# Side-chain swaps in a minibinder against a molybdate-binding protein

The surface this binder covers lies on the substrate-binding protein of an alphaproteobacterial molybdate ABC transporter. On one side, a helix presents a valine and a tryptophan, bordered by polar and charged residues. On the other, a loop of mostly small side chains leads into another helix. The binder is a helical protein of 67 residues that spans both patches.

Target sequence: MVFAFLISLGSSAGFAKNLTYLYAAASTQNVVEAVLKSYNTKSETRFLPVYGATSALARQILDGAPASLFLAANKVWMDRITESNLVRKSKNVFFNRLVLVAPQTSSLKLTENKLSNIHLHLNGGRLAVAEVSAVPAGIYAKQALKNLQVWPKIKDKLAQSTNVRAALALVERDEVPLGIVYHTDSLASPYVKTLLEIPENTHEKIAYPLALLNNKEQPEEALKLFKFFFSEQSRYIFHKHGFKTD

Starting binder sequence: RRELTERERRDLYLEIEYVFGLDDGELHYEAFLEPEGREYYREYLRARPEFFDRADPEIAEIARAFL

The two are predicted to dock like this:
């Protein structure tokens, strides 16, 4: 899918004017593909996804890219495009969640009532998390550990990584007995198992806002796809990909 | 070094993410509100001096003031 393809308008055949574009955070690609596959079998209008880092996509939209929808994984970038009067409406479409994971080979079993005691299951090892002072997954993990009242007991037993994928890798390689990562990370790895979900009320929501943009091309079709993202069919797809919905 | 305004923190955050094409989960904006988060951002920038060659010049000056 090429951006230059989007510029050939004017007197060209109506085919170019029958396209509309969904700009979506790369981390959402698999779930977006599943939604579009479901939607496109019911629609004569073609929606073409453009995937990338939220920052890059937002800058393209600010520079005039002809996106009809924008699925962000970062609220701050969504706020930035909203301030430029480019958003007709936006709503959080799905949420990620934190999970406690162990290596796939682990025999450890925990119940939810034991989350305040996870430090007792480190066996002299560490808990893998993303860096807790500035990396989102690490900040969410610290919030959860504080609200579970285990933070004082575990803060000096962390293996902190520069991102959640590096934290996951420590668990995958059995270098640590436990880690906190996103549910979507756990589902994507055959080398870890999810022991427990971290209760959602222990950390801030990990939200993905979807925006309907001010694009005159295909406004009714863009609105239909926007609404479809909130349908029961889409909710089923999000849940299958490890997300939660309101 | 000086304290950044809210607008300056946001502009710096957005420019860092743009310059490095960051994945959605690498830096948390609200971290600027805490001293430990601010120090992580400083170490992040010190490790990546190419930021100052790629960034908007006005935002590069904000980053220098932040460091």
């Amino acid at each position: 899918m090429v951006f230059a393809f989007l510029i050939s308008l004017g007197s060209s055949a109506g085919f170019a004017k029958n396209l509309t574009y969904l700009y979506a955070a790369a981390s959402t690609q698999n779930v977006v593909e599943a939604v579009l596959k479901s939607y496109n079998t019911k629609s004569e209008t073609r929606f073409l996804p453009v995937y990338g880092a939220t920052s890059a996509l937002a800058r393209q939209i600010l520079d005039g890219a002809p996106a009809s929808l924008f699925l962000a994984a970062n609220k701050v970038w969504m706020d930035r495009i909203t301030e430029s009067n480019l958003v007709r409406k936006s709503k959080n479409v799905f949420f990620n969640r934190l999970v406690l994971v162990a290596p796939q080979t682990s025999s450890l079993k925990l119940t939810e009532n034991k989350l305040s005691n996870i430090h007792l299951h480190l066996n002299g090892g560490r808990l893998a998390v993303a860096e807790v002072s500035a990396v989102p997954a690490g900040i969410y993990a610290k919030q959860a550990l504080k609200n579970l009242q285990v933070w004082p007991k575990i803060k000096d037993k962390l293996a902190q990584s520069t991102n959640v994928r590096a934290a996951l890798a420590l668990v995958e390689r059995d270098e640590v007995p436990l880690g906190i990562v996103y549910h979507t990370d756990s589902l994507a790895s055959p080398y870890v198992k999810t022991l427990l979900e971290i209760p959602e009320n222990t950390h801030e929501k990990i939200a993905y806002p979807l925006a309907l943009l001010n694009n005159k091309e295909q406004p009714e079709e863009a609105l239909k796809l926007f609404k479809f993202f909130f349908s029961e069919q889409s909710r089923y797809i999000f849940h299958k990909h490890g997300f939660k919905t309101d | 070094r000086r304290e950044l305004t809210e607008r300056e923190r946001r502009d710096l955050y957005l420019e860092i993410e743009y310059v490095f094409g960051l994945d959605d989960g690498e830096l948390h904006y609200e971290a600027f509100l805490e001293p430990e988060g601010r120090e992580y951002y400083r170490e992040y920038l010190r490790a990546r001096p190419e930021f100052f060659d790629r960034a908007d010049p006005e935002i590069a000056e904000i980053a220098r003031a932040f460091l």

All structures and effects on binding described here come from computation, not experiment. The binder's first helix lies against target V76 and W77, while the following loop and its second and third helices gather around target A134. Each mutant is made from the parent sequence, meaning the best design so far, and compared with it.

1. The first swap is E to T at position 17. In the binder's first helix, E17 rests against target W77, hydrogen-bonds to N74 and W77, and has a backbone hydrogen bond with S55. The swap is computed to be neutral, so the parent sequence stays. Threonine keeps the S55 and W77 bonds, which may be enough, although the N74 bond and W77 packing go and binder Y41 leaves target A134.

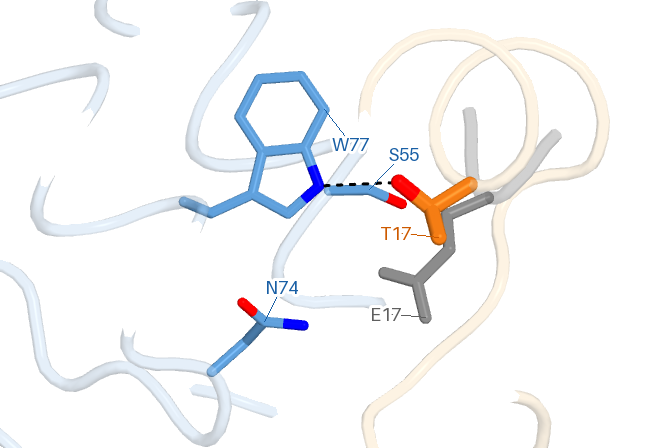
E to T at position 17, with the old side chain in gray, the new one in orange, and target S55, N74 and W77 in blue. The close-ups each come from a single predicted structure, whose polar contacts are dashed; the description keeps to bonds found in a majority of the models.

2. Earlier in that helix, R to E at position 10 replaces an arginine that touches target V76 and forms a salt bridge with E83. Predicted binding hardly moves, and the swap is not kept. E10 sits near the like charge of target E83 but pairs with R80. Binder R7 now bridges to target E83, though close to R80, and binder D11 bridges to R80, so rearranged charge pairs probably compensate.

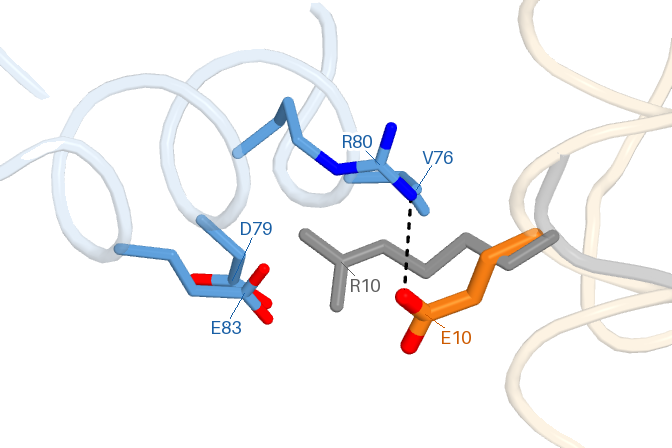
R to E at position 10, beside target V76, D79, R80 and E83.

3. In the third helix, Y to R at position 41 removes a ring that lies against target A134. This is computed to be strongly unfavorable. The mutant cannot be placed reliably on the target, so its contacts are unknown, but a charged side chain plausibly makes a poor partner for alanine's methyl group.

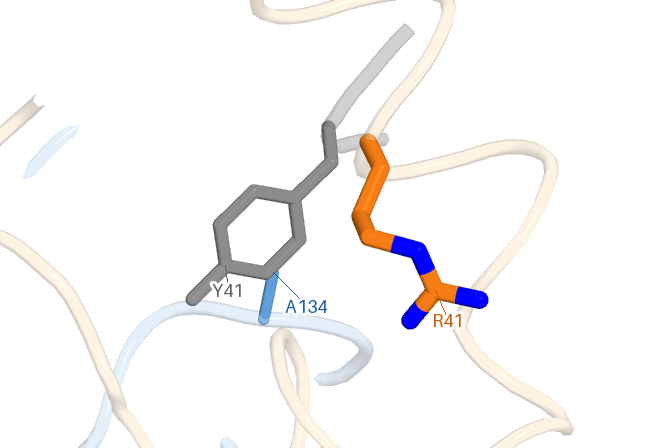
Y to R at position 41, overlaid on the parent's pose near target A134.

4. Next is H to N at position 28, in the binder's loop. The histidine bonds backbone to backbone with target A134, touches P136, I139 and Y140, and hydrogen-bonds to E204. The computed effect is unfavorable, and the binding geometry is uncertain. Asparagine may be too short to supply the ring's contacts, with no other swap to make up for them.

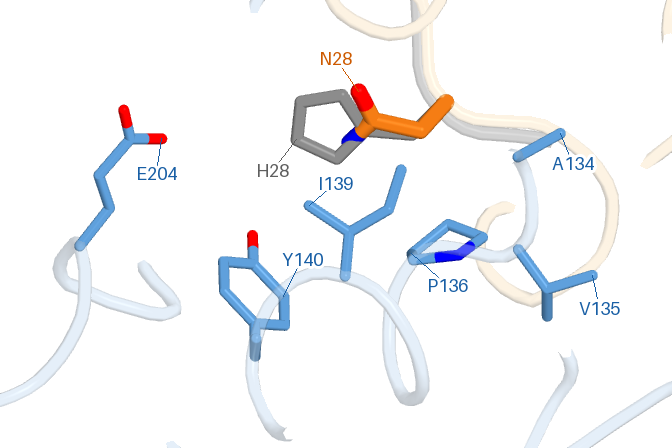
H to N at position 28, with target A134, P136, I139, Y140 and E204.

5. This mutant combines E to S at position 17, L to F at position 27 and Y to F at position 41. E17 bonds with target S55, N74 and W77, the loop residue L27 grazes target A134 and P136, and Y41 leans on A134. Together the swaps are computed to be unfavorable. No dependable model of the complex emerges, and the loss cannot be assigned to any one of them.

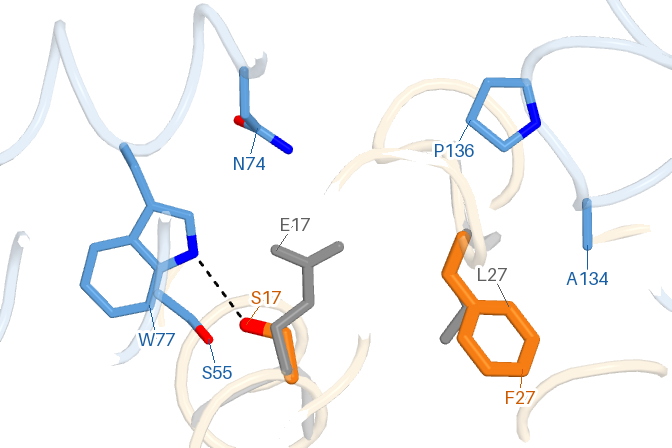
E to S at position 17 and L to F at position 27, with target S55, N74, W77, A134 and P136.

6. Here E to T at position 17 joins L to F at position 27 and H to R at position 28. The glutamate bonds around target W77, while the leucine skims target A134 and P136 and the histidine engages them closely. The computed result is strongly unfavorable, with no trustworthy placement. Since T17 was tolerated alone, suspicion falls on the bulkier loop residues, separately or in combination.

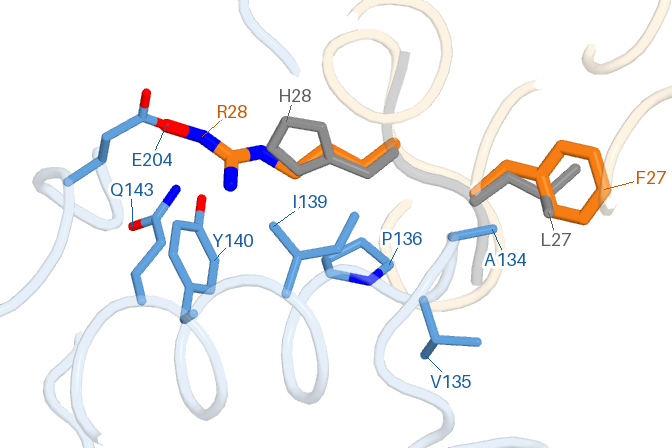
H to R at position 28 and L to F at position 27, near target A134, P136, I139 and E204.

7. The swaps are L to M at position 14, D to K at position 23 and A to E at position 31. L14 nestles among target V76, W77 and R80, D23 brushes target R165 from the loop, and A31 meets target A134 from the second helix. The set is computed to be highly unfavorable, and its contacts are unresolved. Crowding a glutamate against A134 is one possible cause, but nothing isolates it.

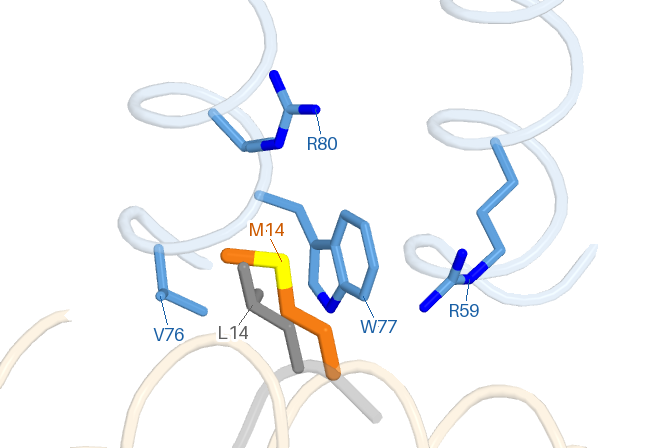
L to M at position 14, among target R59, V76, W77 and R80.

8. E to A at position 17 comes with H to S at position 28 and L to D at position 33. E17 and H28 engage the target's W77 and A134 patches respectively, whereas L33, in the second helix, has no lasting contact. The combination is computed to make little difference and is set aside. A17 touches target W77 without hydrogen bonds, and S28 keeps the A134 backbone bond and P136 contact. Binder D24 gains target T54, while binder Y13, Y18 and Y41 lose their links to N74, W77 and A134 respectively. The contacts do not explain why so many losses cost so little.

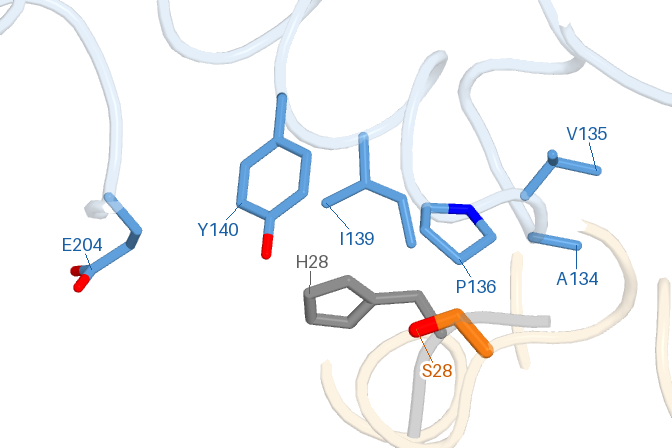
H to S at position 28, beside target A134, P136, I139, Y140 and E204.

9. Around the start of the second helix come H to S at position 28, E to Q at position 30 and A to G at position 31. H28 reaches from target A134 to I139 and E204, E30 has no stable partner, and A31 sits on A134. This mutant is computed to be strongly favorable and becomes the parent sequence. S28 retains the backbone bond and P136 contact, Q30 lies on target I139 and hydrogen-bonds to Q143 and E204, and G31 only skims the surface. Glutamine seems to take over part of histidine's role while removing a negative charge near E204, though the gain belongs to the swaps as a group.

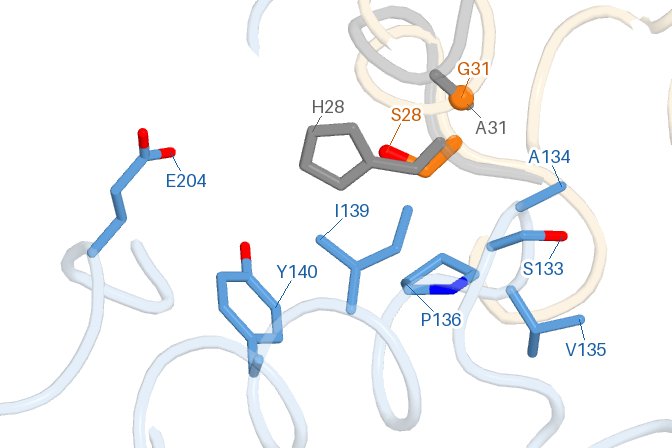
H to S at position 28 and A to G at position 31, with target S133, A134, P136, I139 and E204.

10. E to L at position 17 replaces the glutamate that still bonds with target S55, N74 and W77. The swap is computed to be very unfavorable. Leucine keeps only the S55 backbone bond, and binder Y18 also comes away from W77. A bulky nonpolar group probably fits badly here, covering polar atoms that it cannot bond to.

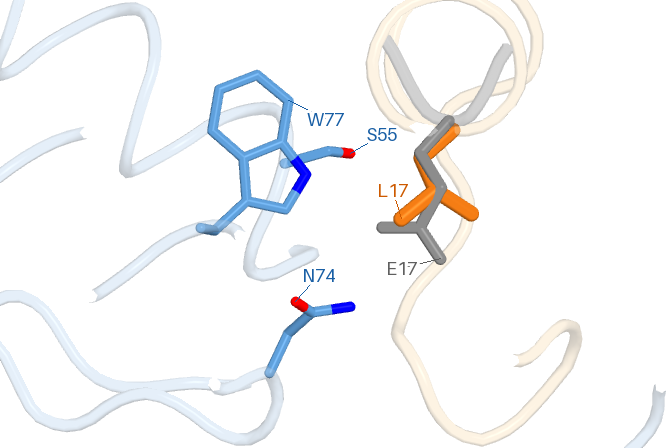
E to L at position 17, facing target S55, N74 and W77.

11. With E to S at position 17, the same partner of target S55, N74 and W77 becomes a small hydroxyl residue. The computed outcome is unfavorable. Serine holds on to S55 and W77 but loses N74, and binder Y41 leaves target A134. Threonine had similar losses without penalty in the starting design, so contacts alone do not account for the difference.

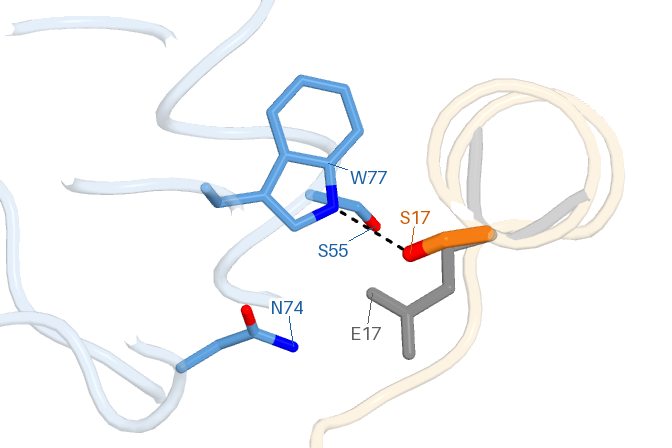
E to S at position 17, facing target S55, N74 and W77.

12. This mutant carries L to P at position 22, D to R at position 24 and E to M at position 36. In the loop, L22 has a backbone bond with target S55, and D24 bonds to target T54 and touches A73. In the third helix, E36 lightly meets target S133. The trio is computed to be strongly unfavorable, leaving the binder's position in doubt. Proline could distort the loop, or the long arginine could disrupt the fit at T54.

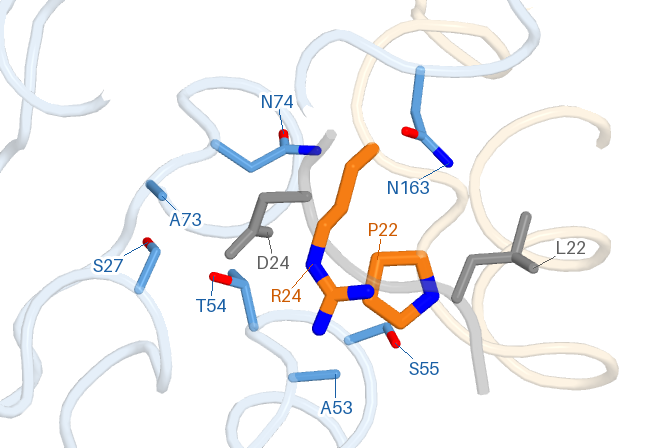
D to R at position 24 and L to P at position 22, overlaid on the parent's pose near target A53, T54, S55 and A73.

13. F to L at position 20 alters a first-helix residue with no persistent target contact. The swap is computed to be favorable and is carried into the parent sequence. Leucine makes no steady contact either, but binder Y40 gains one with target V135. A shift in the binder's own packing may be responsible, although the contacts give no direct explanation.

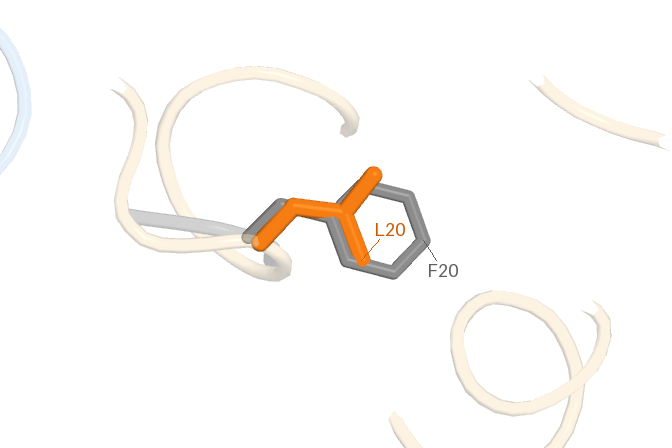
F to L at position 20, with no target residue near enough to show.

14. E to T at position 17 now enters a background where the glutamate hydrogen-bonds to target N74 and W77. Computed binding is essentially unchanged, and E17 stays. Threonine keeps the W77 bond and trades N74 for a backbone bond with S55, apparently an even exchange.

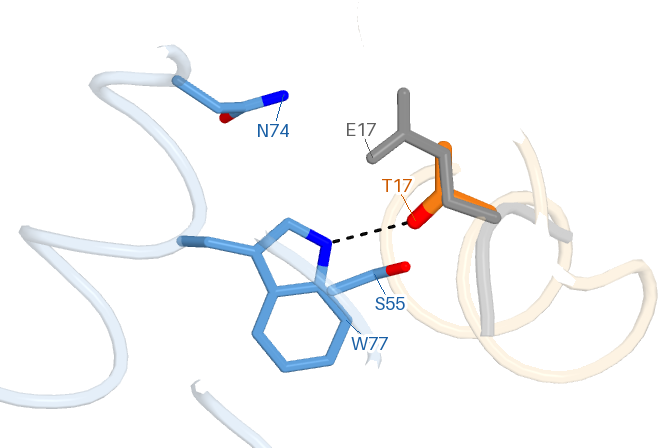
E to T at position 17, alongside target S55, N74 and W77.

15. R to K at position 10 preserves the charge of a residue that touches target V76 and pairs with E83, close to the positive R80. This is computed to be unfavorable. Lysine finds no stable contact, and binder E17 loses target N74, although binder Q30 gains a bond to Q143. Positive charge alone seems insufficient: arginine and the tolerated glutamate each formed a salt bridge, and lysine does not.

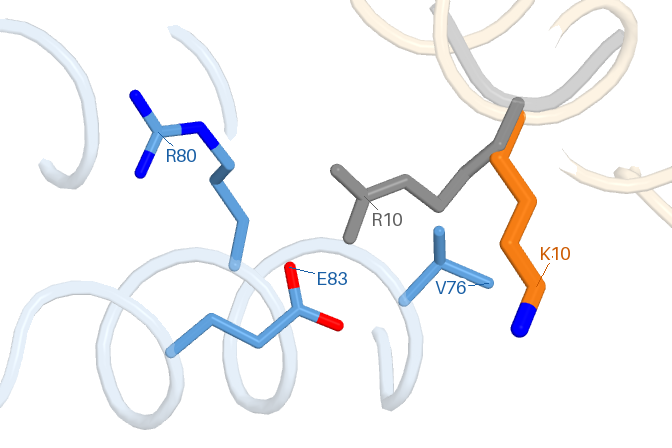
R to K at position 10, near target V76, R80 and E83.

16. R to Y at position 10 is combined with Y to D at position 18 and E to L at position 26. R10 engages target V76 and E83, Y18 lies against target R59 and W77, and the loop residue E26 grazes target A134, V135, P136 and T162. The computed effect is strongly unfavorable. Y10 keeps only V76, D18 keeps its neighbours and adds a salt bridge to R59, and L26 meets target N163. Losing the E83 pairing and binder Q30's bond to E204 may outweigh those gains.

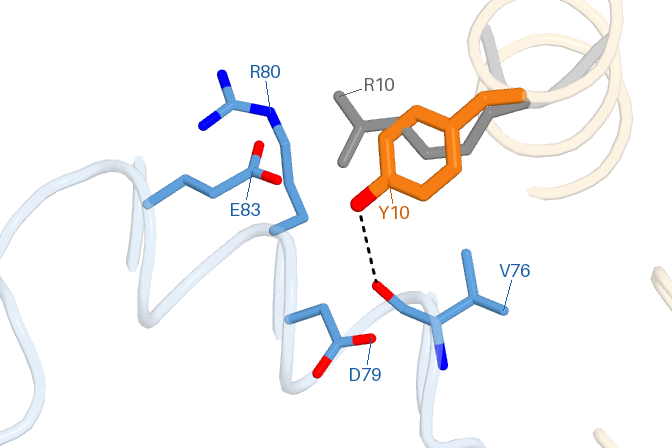
R to Y at position 10, with target V76, D79, R80 and E83.

17. On its own, E to M at position 26 replaces the glutamate lying loosely by target A134, V135, P136 and T162. The mutant is computed to be unfavorable. Methionine settles against target N163, while binder E17 loses its N74 bond. Added nonpolar contact here may come at the expense of the fit elsewhere.

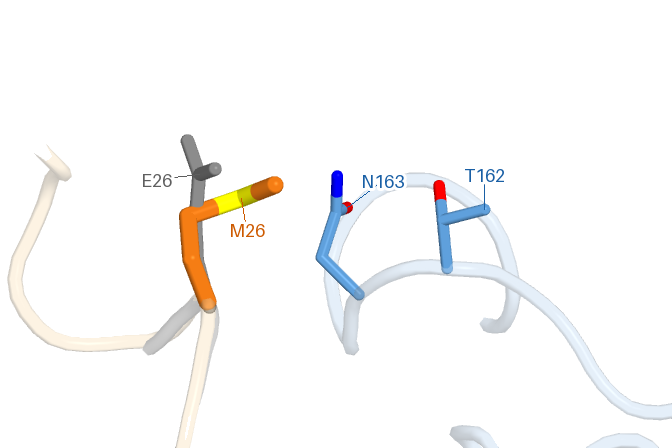
E to M at position 26, next to target T162 and N163.

18. The loop receives L to S at position 22, G to V at position 25 and E to V at position 26. All the old residues touch the target lightly: L22 at A53 and S55, G25 at V135, P136 and N163, and E26 around V135. The set is computed to be very unfavorable. S22 loses contact, V25 presses on target A73 and N74, and V26 remains peripheral. Binder Y18 gains target S55 and A56, but binder D24 loses its T54 bond, suggesting that the loop has been pushed into a less suitable shape.

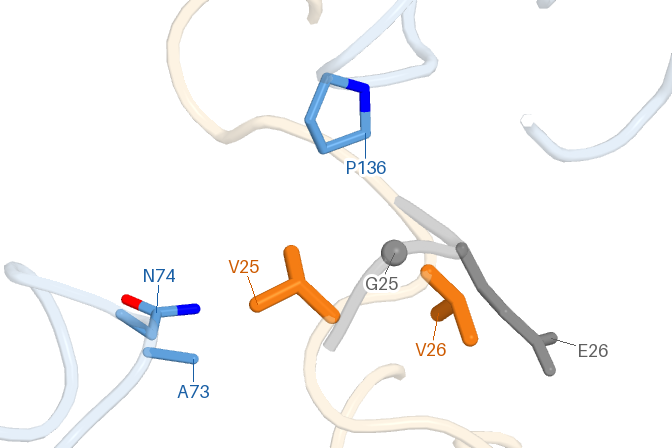
E to V at position 26 and G to V at position 25, with target A73, N74 and P136.

The best design is mutant 13, which carries L20, S28, Q30 and G31. It is predicted to bind far better than the start, and its interface is modelled with confidence.

Final binder sequence: RRELTERERRDLYLEIEYVLGLDDGELSYQGFLEPEGREYYREYLRARPEFFDRADPEIAEIARAFL

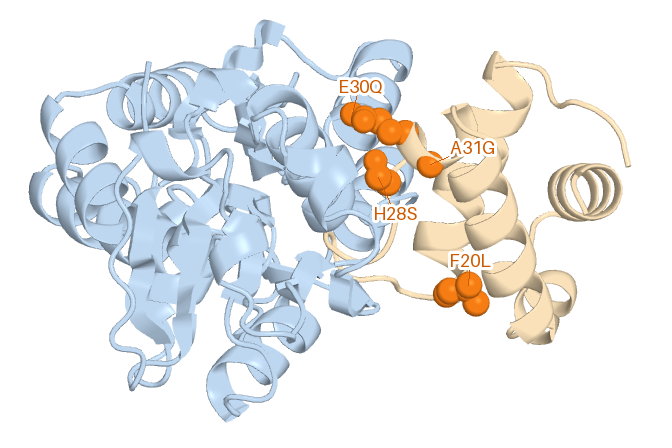
The final complex, with the target in pale blue, the binder in pale orange, and side chains that differ from the start as orange spheres.

Against this target, the predictions favor nonpolar and aromatic cover for V76 and W77, supplied by binder Y13, L14, Y18 and Y29. Beside that patch, binder position 10 does well with a salt-bridging residue, such as arginine paired with target E83. Position 17 suits glutamate or threonine hydrogen-bonded to W77, while serine is poorer and leucine much poorer.

Around target A134, they favor small binder residues at 28 and 31 together with a glutamine at 30 that reaches target I139 and E204. Binder Y40 and Y41 provide aromatic cover there, D24 ties the loop to target T54, and leucine at 20 appears to help indirectly. The predictions argue against lysine at 10, methionine at 26, asparagine at 28 and arginine at 41. On the less direct evidence of combined swaps, they also discourage adding bulk or rigidity to the binder's loop from 22 to 28.